The target is the probable transcription termination protein NusA from Halococcus morrhuae.

Target sequence: MRVTLSDTALRHIALFEDVTGASAVDCLVDDDRVCFLVATGEMSDAIGPDGTTVEQVEERLDKRVSLVENADTAELFVANALAPAVVHNVTISENASTVAYAEVDRADTGVAIGRDGETIETARRLAERQFDIDDIELA

Starting antibody Fv, numbered sequentially along each chain: VH: EVQLVQSGAEVKKPGSSVKVSCKASGYTFSRYNIGWVRQAPGQGLEWMGYIIPSLGTTRYAQKFQGRVTITADESTTTAYMELSGLTSDDTAVYYCAREYEGSGFDYWGQGTTVTVSS VL: EIVLTQSPDFQSVTPKEKVTITCRASQRIGSYLHWYQQKPDQPPKLLIKYAWESISGVPSRFSGSGSGTDFTLTINGLEAEDAGTYYCQQYYETPYTFGPGTKVDIK

In silico complex, binder last:
Amino acid sequence: MRVTLSDTALRHIALFEDVTGASAVDCLVDDDRVCFLVATGEMSDAIGPDGTTVEQVEERLDKRVSLVENADTAELFVANALAPAVVHNVTISENASTVAYAEVDRADTGVAIGRDGETIETARRLAERQFDIDDIELA
Amino acid sequence: EVQLVQSGAEVKKPGSSVKVSCKASGYTFSRYNIGWVRQAPGQGLEWMGYIIPSLGTTRYAQKFQGRVTITADESTTTAYMELSGLTSDDTAVYYCAREYEGSGFDYWGQGTTVTVSS
Amino acid sequence: EIVLTQSPDFQSVTPKEKVTITCRASQRIGSYLHWYQQKPDQPPKLLIKYAWESISGVPSRFSGSGSGTDFTLTINGLEAEDAGTYYCQQYYETPYTFGPGTKVDIK
């Protein structure tokens, strides 16, 4: 059904929704950052003009914020979680574990990984929570 | 019309328990948390704890841990706060109030006076 | 637990004047700070949420500011009905503590 949200995640989602008018379906809370899984079609509301709305959320939380757009399928979800990297294809392999193989444009491999691996790790955490995907590998 | 209507005043002896009810109406009960706040005569506001009715999740201030039990019944849209081991220091007005995930207590019950005397 | 302090403890103010009440948190709480007004023998009333966000039905003379550890409630043009005690509350982490209150009287 839905993922389990901590008290802290629920409070951050409520603040996010109050500031942006967008909905969040999941929230990852770390010491120095928060990631919101934004309802499909609502990313522009969450970001706002020139990013000013999401900057407001960062100010209010006193933490860095990242946003991922939700999707109905695991393949699209993984591609969204690696944005803005260009993802050509995602293949789900279900052997001993469930692994998403994301075919990322060669120019965007660094973008998909992110600074200190932050983007790929966030994508892995959300994919596990939402789709029971055990890992994401860049192809 | 959002309303929170609390049970009536109580006079209790030291060592006993009190259970205050808070009947909610005018909104979807499970969408809001119910918090309990008390105020001793001439004193400020003291947060006691809250409940998330849809999950049954509770959190209590450490001061009340082990003495307070907060419950909710969605079928009657009623929250309850039970405080045990009463002393004269528990003499206060007890309020229930609703809030949406940290957005502030926007509606309050009328308060329930609990007097603990020997 | 997070301790809130308020200043001043008490304020007697001429009508139409500006009232400033401060609240300081013992640690950073972002904008997770709310303001309440309480009149004698009444439950508290929410005035401002998330440090500065207005509440429907609350007069525009009430405003809030601040983030982190230092917060301010301003009443711009005090009215007679504004007499009462004002409390800040943090909602960053449990227990969701209140400040000790600031009593405002009309001169």

Every structure and every effect on binding described here comes from computation, not from an experiment.

## Candidate 1: VH I52M and VL Y32W

Together, VH I52M and VL Y32W badly underperform the starting design in silico. VL Y32, in CDR-L1, hydrogen-bonds to NusA's H12 and nestles against H12, L15 and L61, while VH I52, in CDR-H2, only grazes the target's D7. The variant gives no reliable model of the complex, and neither swap can be blamed alone.

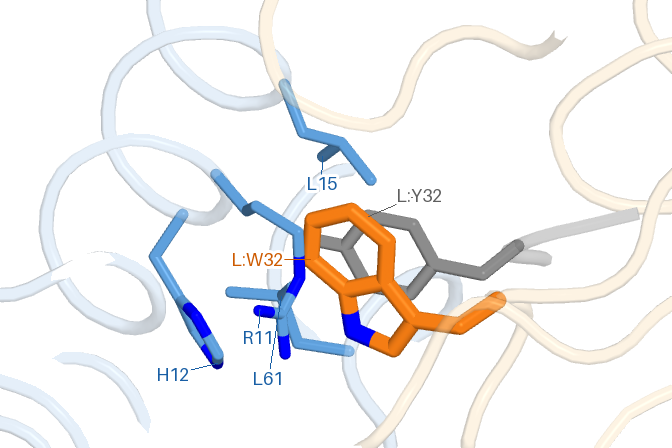
VL Y32W beside target R11, H12, L15 and L61, with the old side chain gray, the new one orange and target residues blue. Throughout, dashed lines are the polar contacts of just the one model drawn; some don't hold up in repeat predictions, and the text doesn't count them.

## Candidate 2: VH I52N and VL Y32W

Pairing VH I52N with VL Y32W also underperforms the start by a wide margin, again without a dependable structure. Tryptophan may be too bulky for the tyrosine's niche, but both pairs also remove the isoleucine, so the cause stays open.

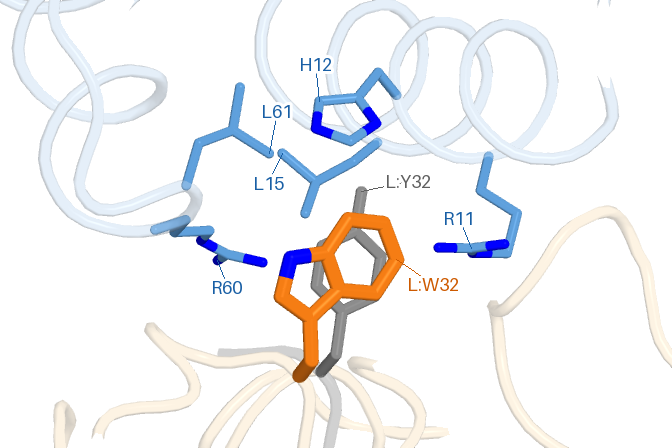
VL Y32W with target R11, H12, L15, R60 and L61.

## Candidate 3: VL W52S

VL W52S heavily underperforms the start in silico. This CDR-L2 tryptophan lies against NusA's R60, and a broad aromatic ring is a good partner for arginine. Serine probably cannot replace that surface, though the new complex is too uncertain to inspect.

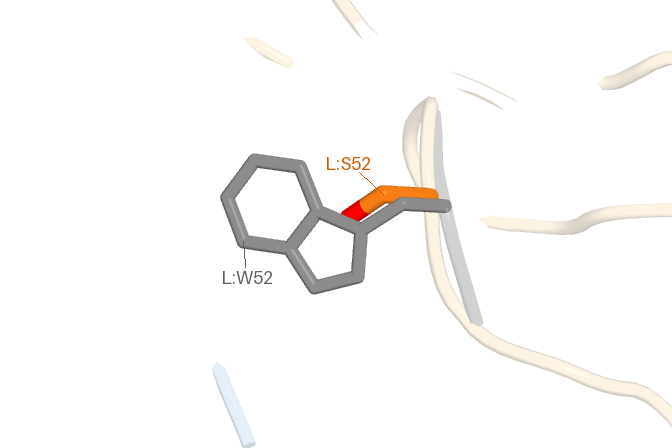
VL W52S, with the old binder overlaid on the new pose and no target residue near enough to draw.

## Candidate 4: VL Y96K

With VL Y96K, the design underperforms sharply in silico. The CDR-L3 tyrosine both hydrogen-bonds to and rests against target R11. No trustworthy model emerges for lysine, but putting a positive charge beside an arginine is a plausible problem.

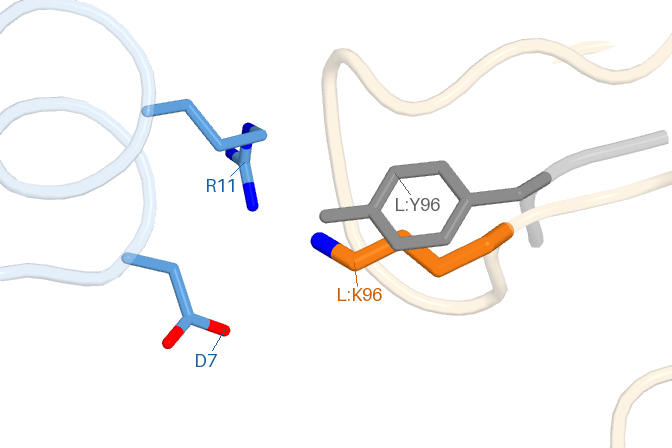
VL Y96K near target D7 and R11.

## Candidate 5: VL Y96W

VL Y96W underperforms in silico, leaving the start as the running best. Tryptophan keeps the packing against target R11 but drops the hydrogen bond, and VL Y91 stops leaning on that arginine. New packing by VH R59 on target D7 and VL R28 on target D62 does not compensate. The larger ring seems to disturb the fit around R11.

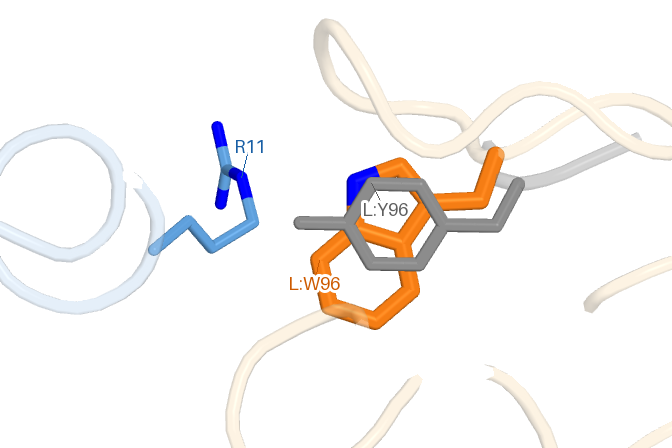
VL Y96W next to target R11.

## Candidate 6: VH T57R

VH T57R outperforms the start in silico and becomes the running best. The CDR-H2 threonine has no lasting contact with NusA, whereas arginine reaches far enough to form a salt bridge with its D7 and a hydrogen bond to the backbone of its L5. VH R59 and VL Y32 also gain packing against target D7 and R11, respectively. A long, positive side chain appears well suited to this acidic spot.

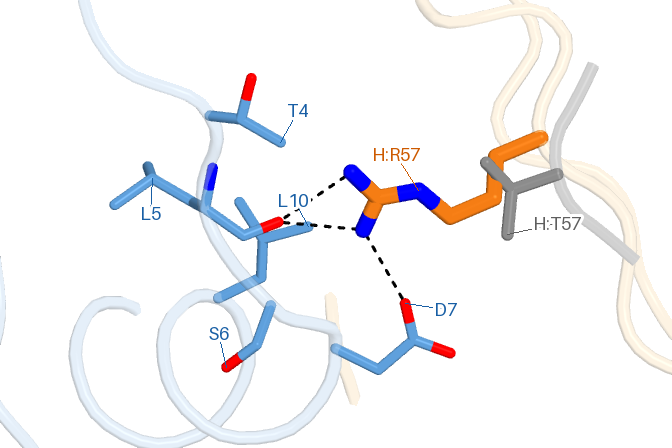
VH T57R with target T4, L5, S6, D7 and L10.

## Candidate 7: VL E53W

Adding VL E53W underperforms the new running best in silico. The CDR-L2 glutamate sits near a like charge, target D18, but forms a salt bridge with target R60. Tryptophan removes the repulsion and touches NusA's D18, V19 and R60, yet that bridge disappears, as does one between VL K49 and D18. The charge pairs seem to be worth more than the added surface.

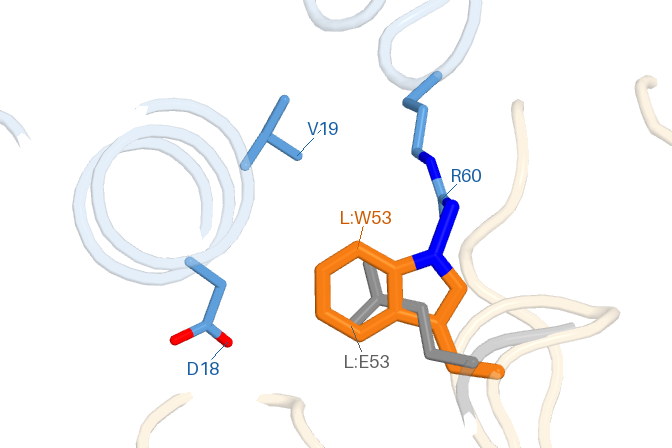
VL E53W beside target D18, V19 and R60.

## Candidate 8: VL Y91G

VL Y91G underperforms the running best severely in silico. This CDR-L3 tyrosine presses against target R11 and hydrogen-bonds to it through its own backbone. Glycine may leave the loop too flexible to hold that bond in place, although no reliable structure is available to check.

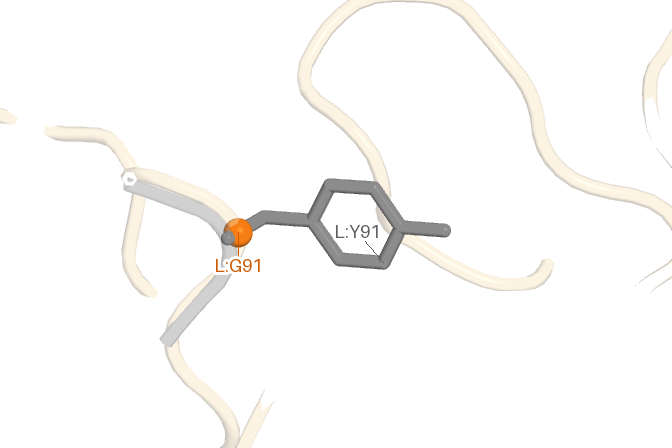
VL Y91G, with the old binder superimposed on the new pose and no target residue within drawing range.

## Candidate 9: VL Y91S

At the same position, VL Y91S strongly outperforms the running best in silico and is kept alongside VH T57R. Serine gives up the ring's packing but retains the backbone hydrogen bond to target R11. VL Y96 loses its hydrogen bond to R11, while VH Y50 gains one and VH Y100 forms another with target E17. Serine may free up room around the arginine without loosening the loop as glycine would.

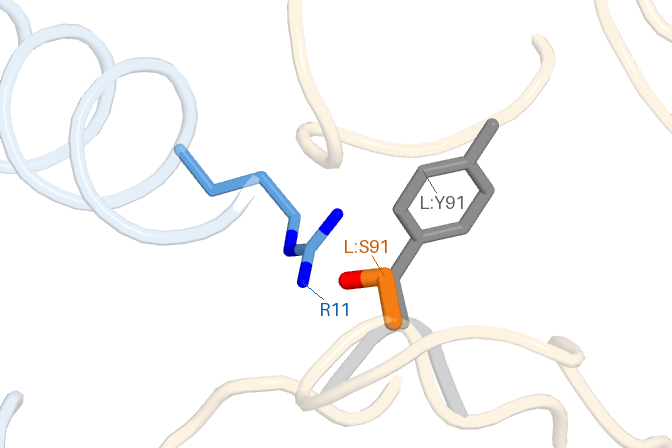
VL Y91S next to target R11.

## Candidate 10: VL G30W

The VL G30W variant underperforms by a large margin in silico. The CDR-L1 glycine only brushes target R60 and D62, and with tryptophan the binder cannot be placed with confidence. The loop may lack room for a ring, or need a backbone shape that favors glycine.

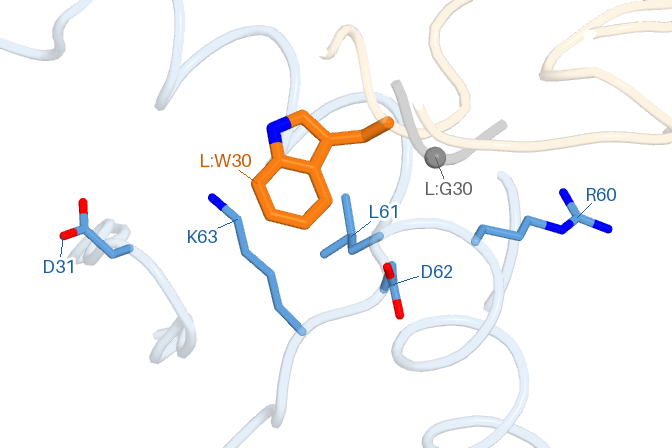
VL G30W with target D31, R60, L61, D62 and K63.

## Candidate 11: VH E101Y

VH E101Y slightly outperforms the running best in silico and is carried forward. At this CDR-H3 position, both glutamate and tyrosine lie against target L10. An aromatic ring may suit leucine better than a charged side chain does, but the unchanged contacts do not explain the small gain.

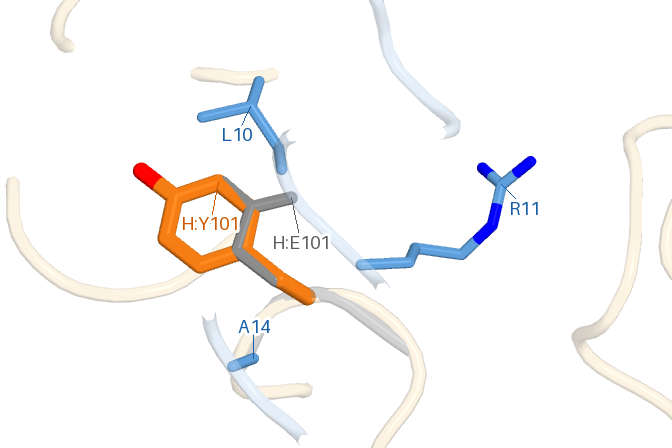
VH E101Y near target L10, R11 and A14.

## Candidate 12: VL G30V

VL G30V underperforms the updated running best in silico. Valine gains contact with target L61, but neighboring VL S31 trades its backbone-to-backbone hydrogen bond with target R60 for a different bond to that backbone. VL E53 and VL Y96 also lose packing against target R60 and R11, respectively. Even modest bulk here appears to unsettle the interface.

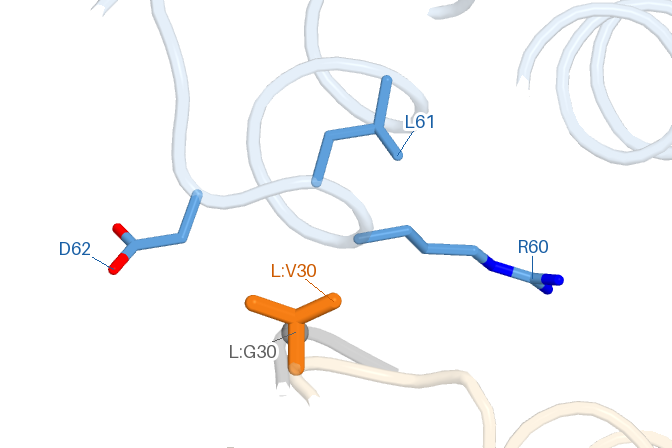
VL G30V beside target R60, L61 and D62.

## Candidate 13: VL Y92W

VL Y92W roughly ties the running best in silico and is not kept. The backbone hydrogen bond from this CDR-L3 position to target R11 survives, and tryptophan adds packing against NusA's H12, L61 and K63. Why the extra contact brings no predicted benefit is unclear.

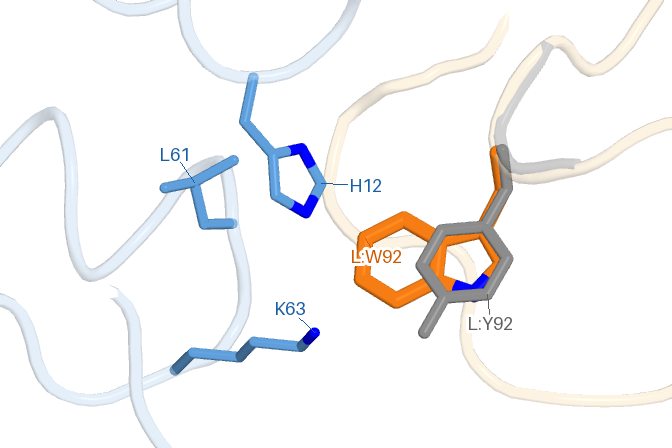
VL Y92W with target H12, L61 and K63.

## Candidate 14: VH I52N

On its own, VH I52N greatly underperforms the running best in silico. Isoleucine merely skims target D7 and L10, and asparagine makes no consistent contact. VH R57 gains packing against D7, but hydrogen bonds vanish from VH Y50 to target R11, from VH R57 to the target's L5 backbone, and from VL Y32 to the R11 backbone. The isoleucine probably helps position its neighbors, so VL Y32W need not be the sole culprit in the paired swaps.

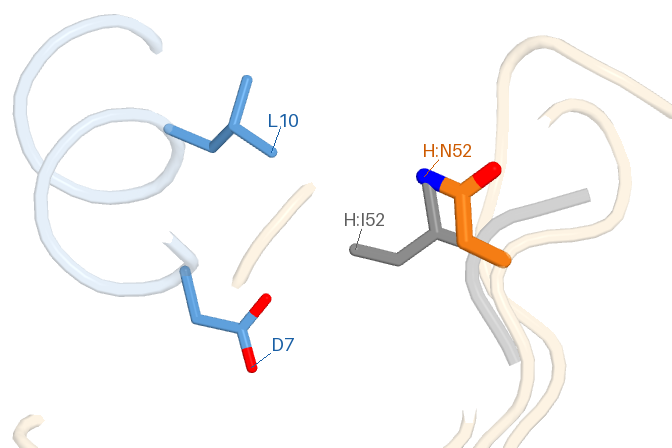
VH I52N near target D7 and L10.

## What NusA wants from a binder

The overall best is candidate 11, which carries VH T57R, VH E101Y and VL Y91S and far outperforms the start in silico.

Final sequence: VH: EVQLVQSGAEVKKPGSSVKVSCKASGYTFSRYNIGWVRQAPGQGLEWMGYIIPSLGRTRYAQKFQGRVTITADESTTTAYMELSGLTSDDTAVYYCAREYYGSGFDYWGQGTTVTVSS VL: EIVLTQSPDFQSVTPKEKVTITCRASQRIGSYLHWYQQKPDQPPKLLIKYAWESISGVPSRFSGSGSGTDFTLTINGLEAEDAGTYYCQQSYETPYTFGPGTKVDIK

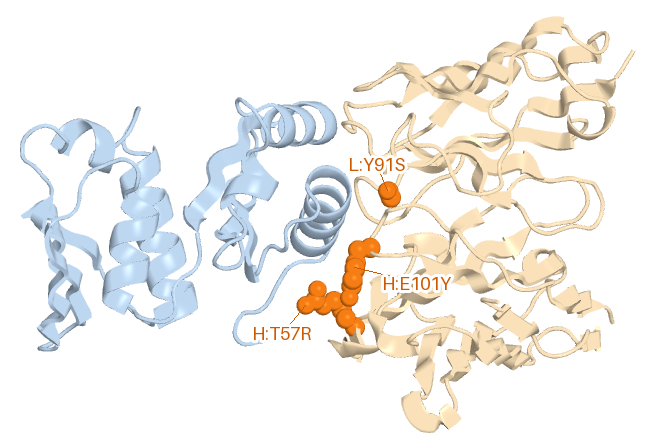
The final complex, with NusA pale blue, the binder pale orange and side chains that differ from the start as orange spheres.

The predictions favor surrounding NusA's D7 with positive charge and hydrogen-bond donors, here VH R57, VH R59 and VH Y50, with hydrophobic VH I52 nearby. Around target R11, they favor a small serine at VL 91, backbone hydrogen bonds from VL 91 and VL 92, and tyrosine at VL 96. More tyrosines, VL Y32, VH Y100 and VH Y101, cover the helical surface from target L10 to E17.

Target R60 is best served in these models by aromatic VL W52, acidic VL E53 and backbone bonds from VL S31 and VL Y50. On either side, positive VL R28 and VL K49 pair with target D62 and D18.

The predictions discourage bulk at VL 30, glycine at VL 91, lysine or tryptophan at VL 96, serine at VL 52, tryptophan at VL 53 and asparagine at VH 52. Extra contact alone is no guarantee of better predicted binding, and residues that hardly touch NusA can still be hard to replace.